# Fitting a minibinder to a Bacteroidota sorting-domain protein

The target is a secretion system C-terminal sorting domain-containing protein from an unclassified member of the Bacteroidota. Its sequence here may cover just one domain.

Target sequence: MHSDDSTNSKMGGTSLGNSLNRIYGLEITATPNPARVYVAFNYQLPDNNPESIISITDMAGKEIQHFAVSGNQGQYVWDIRNVKSGVYIYTLTSCGLQKTGKVVIN

The site is a patch of strands with an adjoining loop, faced by the first and third helices of a 63-residue minibinder.

Starting binder: MEEEELSDNAFFLKFRKKFRKAKEEGNTKELSEEVKEAYERRKSQLDDEFKDMFELMLKEIES

Co-folded model of the target and the binder:
């Protein structure tokens, strides 16, 4: 009996989110959040963009640190054991595109 | 200007830039009111992460 056909299985439309990522080509996440020892930045860049930077600032925009990243996707692990507790803003910049988020360091 | 067409990301960064400039000029009083009004206009449309970031920025401006 094929009654499960009518329930329309899982999300057959998963490609929509991937299409937007491909069109824009820029993503970043920060884990763990909150963080105590390290922050792992997982990023996706436009194809072969060598001029990509993850910038870390405080809430007023004062730069704390920045990291150069490359490749179409990857991970950068930031050691935060000597970073003051607080809320920090990270911004991934690649060829004029920007993606911003926050990370809490305890 | 077409603020309503900005992404949440661009909207936040616009006001952070204004904050840094106002801080350099030593005049953040009027900015606090401007940011608060902009936030309230867009609040229902902002992702929760950006709501948090805006509220933290306002707290910093007022400190």

All structures and binding outcomes here are computed, and none has been measured. Each mutant is made from and compared with the baseline, the best design so far. Every change is to the binder.

## Mutant 1: L13V/L56I

Binder L13, in helix 1, grazes target Q98 and T100. Binder L56, in helix 3, rests against target M59, V87 and K102. Is this mutant a stronger binder than the baseline, or a weaker one?

Prediction: A weaker one.

No reliable bound structure emerges. Both replacements branch close to the backbone, which may suit a helix less well than leucine does.

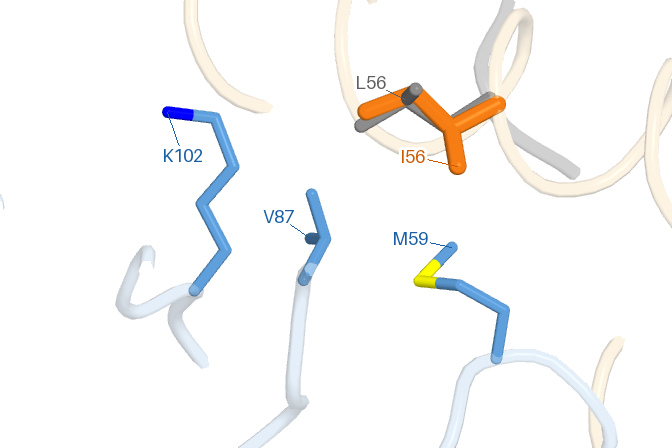
L56I beside target M59, V87 and K102, with the old side chain gray, the new one orange and target residues blue. These views use one predicted model apiece and draw its polar contacts as dashes; only those that persist from model to model count as bonds in the text.

## Mutant 2: F12Y/E60D

Binder F12, in helix 1, lies on target I89 and T100, while binder E60, in helix 3, meets target M59. Is binding better after these changes, or not?

Prediction: Not. It's worse.

The binder's placement becomes uncertain. A hydroxyl may be unwelcome near the nonpolar target I89, or the shorter aspartate may fall short of target M59.

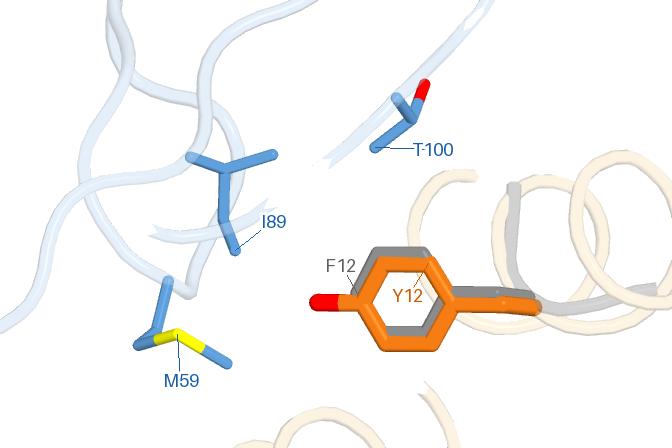
F12Y overlaid on the baseline pose, near target M59, I89 and T100.

## Mutant 3: N9L/M53W

Binder N9, in helix 1, hydrogen-bonds to the backbone of target Q98 and T100. Binder M53, in helix 3, covers target I89, G101 and K102. Do these changes strengthen, weaken or preserve binding?

Prediction: They weaken it, by this estimate.

No convincing complex forms. Leucine's side chain cannot make hydrogen bonds, and tryptophan may be too bulky for methionine's place. Either could be responsible.

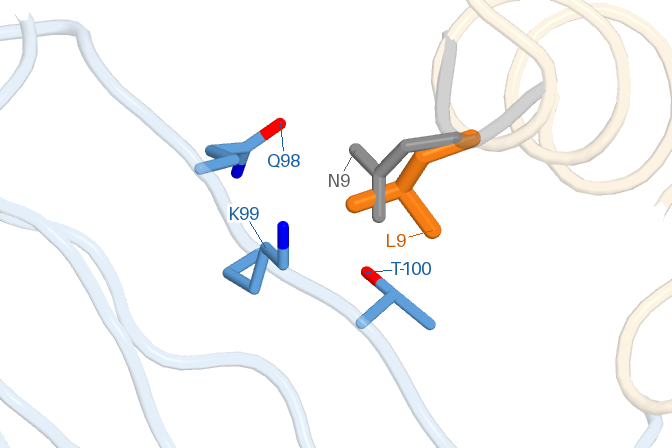
N9L overlaid on the baseline pose, near target Q98, K99 and T100.

## Mutant 4: R20F/D52W

Binder R20, in helix 1, touches target G61, and binder D52, in helix 3, only brushes target K102. Is this mutant a poorer binder than the baseline?

Prediction: Yes, a poorer binder.

The model cannot place it with confidence. Large rings may fit badly at these edge positions, and removing the aspartate takes a negative charge away from a target lysine.

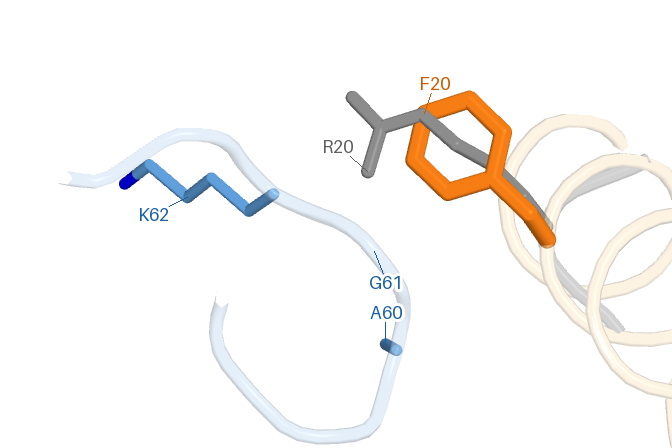
R20F overlaid on the baseline pose, near target A60, G61 and K62.

## Mutant 5: F12Y/R20E

Binder F12 sits against target I89 and T100, and binder R20 against target G61. Does this mutant bind more strongly than the baseline, or more weakly?

Prediction: More weakly.

Its pose is unresolved. F12Y has now appeared in two losing mutants, but each had a second change, here a charge reversal, so the tyrosine is only a suspect.

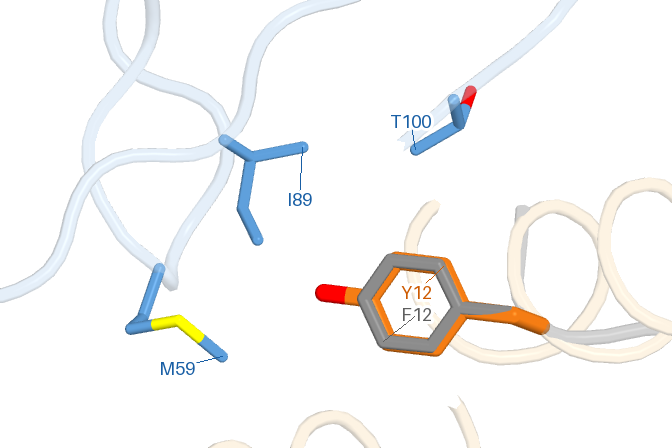
F12Y superimposed on the baseline pose, with target M59, I89 and T100.

## Mutant 6: M53Q

Binder M53 lies across target I89, G101 and K102. Does glutamine here make binding better, or not?

Prediction: No, it makes it worse.

This change alone leaves no dependable docking position. Glutamine is about as long as methionine, so the likely problem is a polar amide on a surface that favors nonpolar contact.

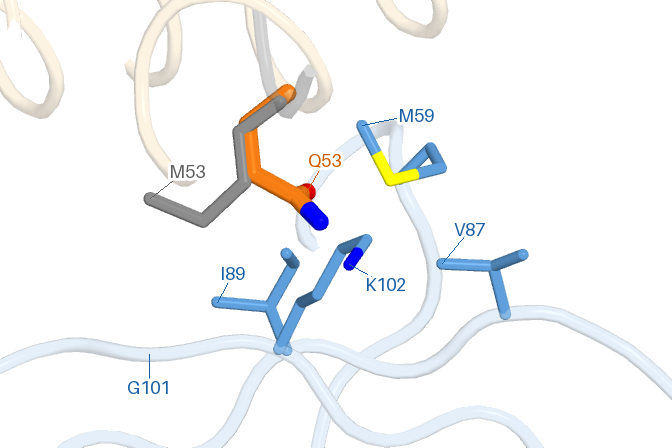
M53Q overlaid on the baseline pose, among target M59, V87, I89, G101 and K102.

## Mutant 7: R16K/M53Q

Binder R16, in helix 1, hydrogen-bonds to target T57 and leans on target A60 and G61. Binder M53 contacts target I89, G101 and K102. Is binding strengthened, weakened or preserved?

Prediction: Weakened.

Again the complex is ill-defined. M53Q does that by itself, so all this shows about lysine is that it offers no rescue.

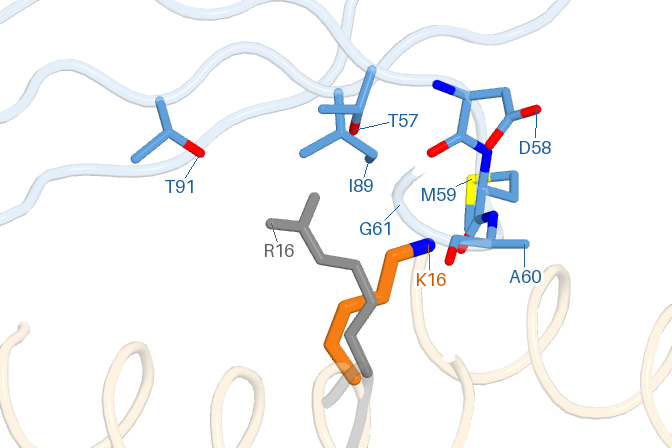
R16K overlaid on the baseline pose, near target T57, A60 and G61.

## Mutant 8: F12M/L13M

Binder F12 presses on target I89 and T100, while its neighbor L13 skims target Q98 and T100. Is the double methionine mutant a poorer binder?

Prediction: Yes, it is poorer.

No trustworthy arrangement appears. Both positions remain hydrophobic, which suggests that shape or rigidity also matters at one or both.

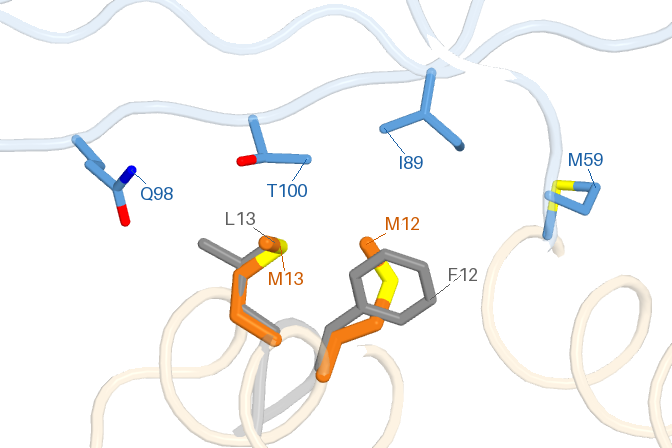
F12M and L13M overlaid on the baseline pose, with target M59, I89, Q98 and T100.

## Mutant 9: N9T/K23W

Binder N9 hydrogen-bonds to target Q98 and T100 and touches target K99. Binder K23, in helix 1, just reaches target A60. Which describes this mutant, stronger or weaker?

Prediction: Weaker.

The binding geometry is uncertain. Threonine can still hydrogen-bond, but its branch may fit poorly, or the fault may lie with the bulky tryptophan.

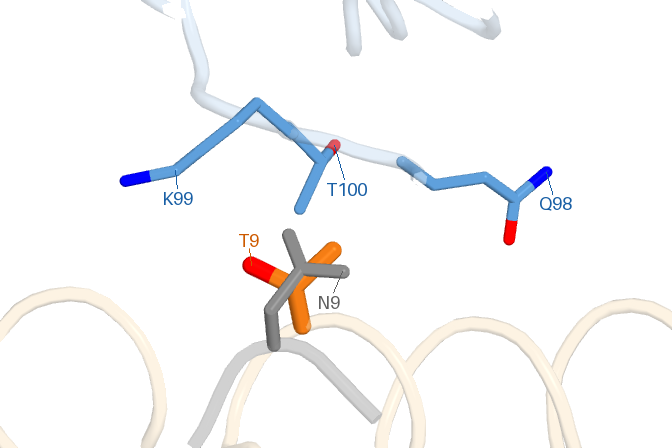
N9T beside target Q98, K99 and T100.

## Mutant 10: M53Y/E60R

In helix 3, binder M53 meets target I89, G101 and K102, and binder E60 meets target M59. Is binding better after these changes, or not?

Prediction: Not better; it is worse.

The model finds no credible fit. Tyrosine may crowd the space that methionine fills, though the charge reversal could also contribute.

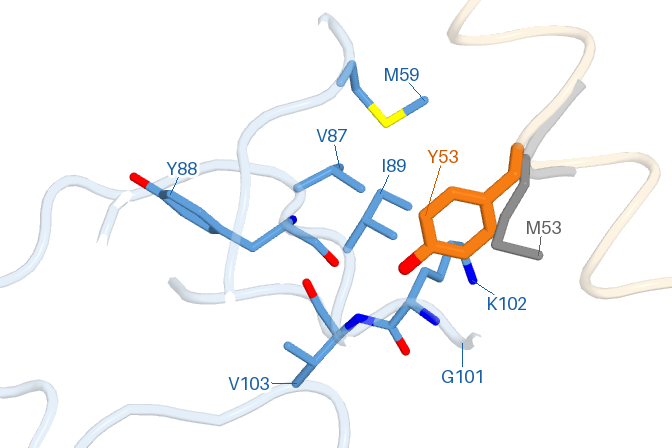
M53Y overlaid on the baseline pose, near target V87, I89, G101 and K102.

## Mutant 11: F19Y/D52L

Binder F19, in helix 1, rests on target M59 and A60, and binder D52 lightly touches target K102. Do the changes strengthen, weaken or preserve binding?

Prediction: They weaken it.

No clear bound position results. As in mutant 4, an acid near target K102 is lost, a possible cause that cannot be separated from the added hydroxyl.

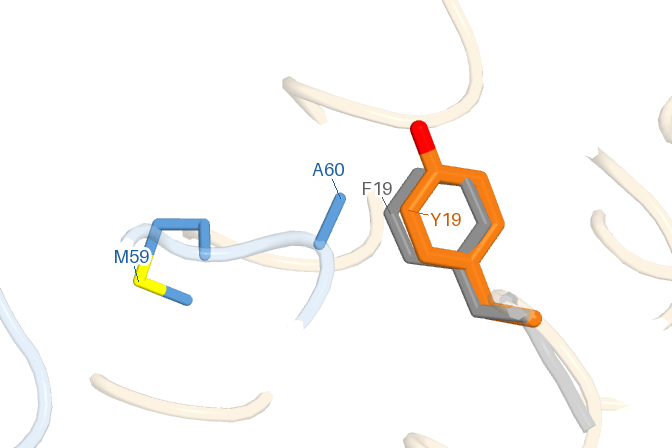
F19Y overlaid on the baseline pose, beside target M59 and A60.

## Mutant 12: R16Q/F19Y

Binder R16 hydrogen-bonds to target T57 and contacts target A60 and G61, while binder F19 lies on target M59 and A60. Is this mutant a poorer binder than the baseline?

Prediction: No, it is a far better binder, and becomes the baseline.

Binder Q16 keeps arginine's contacts and adds hydrogen bonds to the backbone of target D58 and M59. Binder Y19 touches the same residues as before. An amide both donates and accepts hydrogen bonds, so glutamine plausibly matches this loop well, although neither change is tested alone. Since F19Y is tolerated here, suspicion in mutant 11 shifts toward D52L.

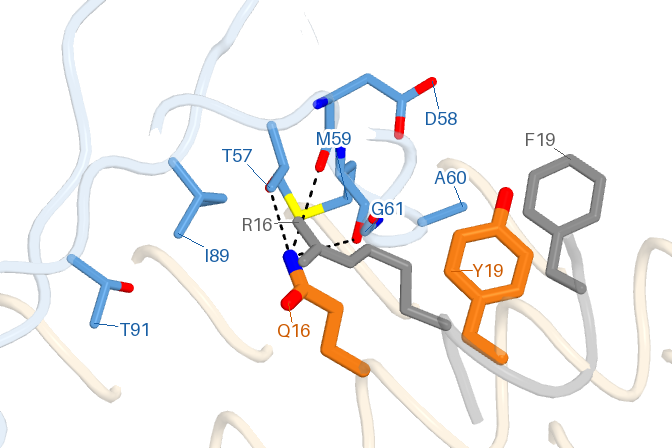
R16Q and F19Y against target T57, D58, M59, A60 and G61.

## Mutant 13: E5W

Binder E5, in the loop before helix 1, has no lasting contact with the target. Does tryptophan here give a stronger binder, or a weaker one?

Prediction: A stronger one, which is now the baseline.

Binder W5 settles against target S9 and L16, and its backbone hydrogen-bonds to that of target G17. Binder L6 gains a backbone hydrogen bond to target S15, and binder S7 meets target G17 and N18. The ring probably helps draw this loop against the target's N-terminal region, extending the interface.

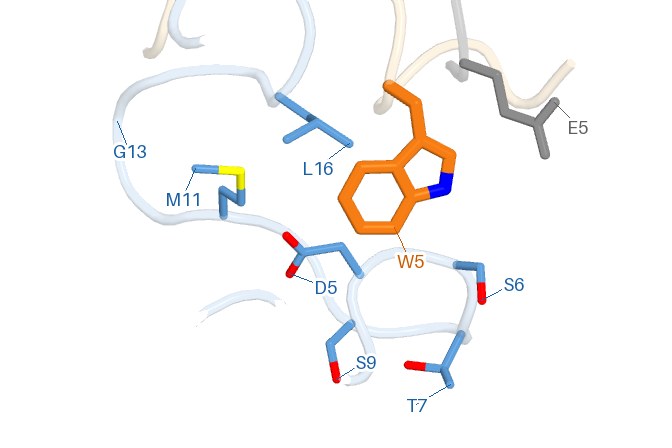
E5W near target S9, M11, G13 and L16.

## Mutant 14: R20Y/R42L

In this baseline, binder R20 hydrogen-bonds to the backbone of target G61 and touches target K62. Binder R42, in helix 2, hydrogen-bonds to target S15. Is binding better after replacing both, or not?

Prediction: Not. It's far worse.

The mutant has no reliable pose. Losing the arginines' hydrogen bonds is a plausible cause, but their separate importance is unknown.

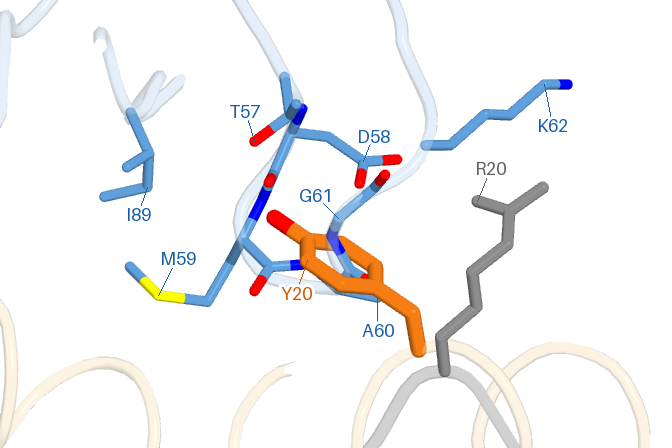
R20Y overlaid on the baseline pose, near target A60, G61 and K62.

## Mutant 15: N9S/D47S

Binder N9 lies along target Q98, K99 and T100, hydrogen-bonding to their stretch of backbone. Binder D47, in the loop before helix 3, makes no persistent target contact. Is binding strengthened, weakened or preserved?

Prediction: Greatly strengthened, and both changes are carried forward.

Binder S9 keeps the hydrogen bond to the backbone of target T100, while binder S47 stays off the target. Binder L13 now nestles against target Q98 and T100, and binder D52 forms a salt bridge with target K102, though binder R20 loses its packing against target G61.

Serine, smaller than leucine or threonine and still polar, may let the helix sit closer. An indirect effect of D47S is also possible.

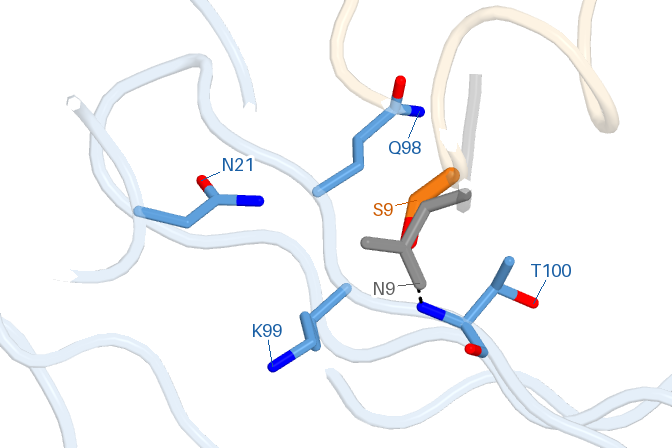
N9S beside target N21, Q98, K99 and T100.

## Mutant 16: F50M

Binder F50, in helix 3, sits against target T100. Is the methionine mutant a poorer binder?

Prediction: No, it is about equivalent, so the baseline keeps F50.

Binder M50 only grazes target T100, and binder M53 takes up contact there. Binder L13 loses target T100, and binder F12 loses target M59. The rearranged packing appears roughly to balance out.

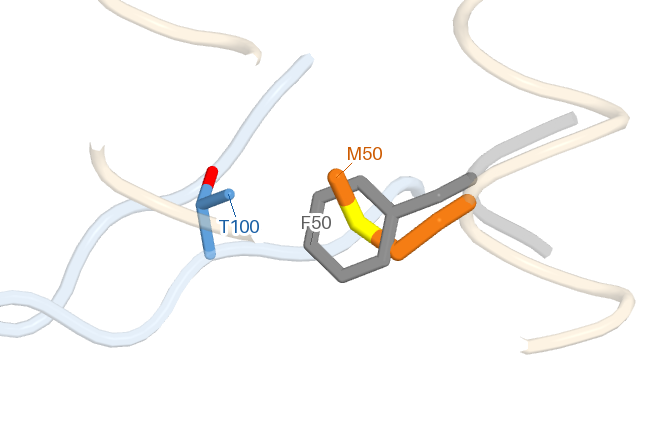
F50M beside target T100.

## Mutant 17: L6R

Binder L6, in the opening loop, makes a backbone hydrogen bond to target S15. Does arginine here give a stronger binder, or a weaker one?

Prediction: A far weaker one.

The pose shifts, and binder R6 lies against target L97. Binder W5 loses its backbone bond to target G17, and binder S7 leaves target G17 and N18. The long, charged side chain seems to displace the loop, undoing contacts gained with E5W.

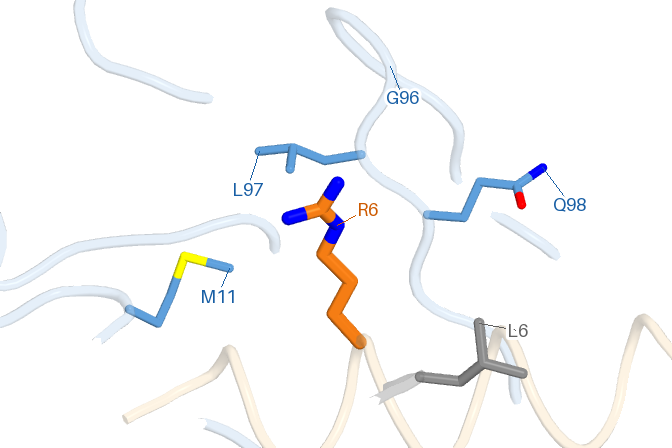
L6R, with the old binder laid onto the new pose, near target M11, G96, L97 and Q98.

## The resulting design

The best design is mutant 15, carrying E5W/N9S/R16Q/F19Y/D47S. Its interface is modelled with confidence, and it is predicted to bind far better than the start.

Final binder: MEEEWLSDSAFFLKFQKKYRKAKEEGNTKELSEEVKEAYERRKSQLSDEFKDMFELMLKEIES

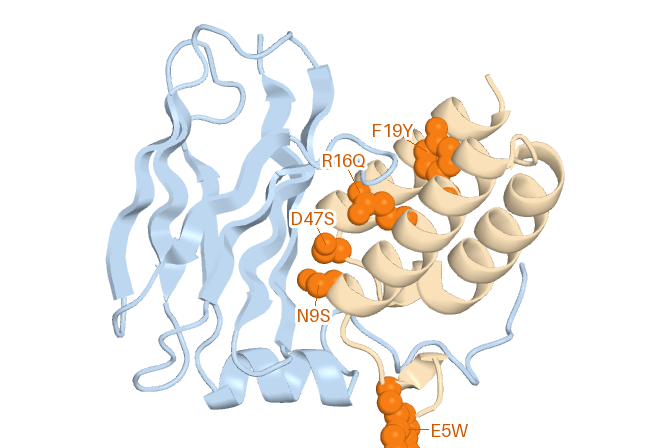
The final complex, with the target pale blue, the binder pale orange and side chains that differ from the start as orange spheres.

## What this target wants

Along the target's strands, the predictions favor a small polar side chain at binder position 9, bonded to the backbone of target T100, with binder F12, L13, M53 and L56 supplying nonpolar packing. Methionine at 53 is best supported, since glutamine alone loses there. Binder position 50 accepts phenylalanine or methionine, and an acid at 52 pairs with target K102.

At the target's D58–K62 loop, they favor glutamine at binder position 16 for backbone hydrogen bonding, together with an aromatic ring at 19 and arginine at 20. Near target S15–N18, they favor tryptophan at binder position 5 and leucine at 6, where the binder's backbone extends the interface.

The clearest changes to avoid are M53Q and L6R. The predictions also disfavor mutants that replace binder F12, R20 or D52, or put a large ring at 53, though that evidence comes entirely from paired changes.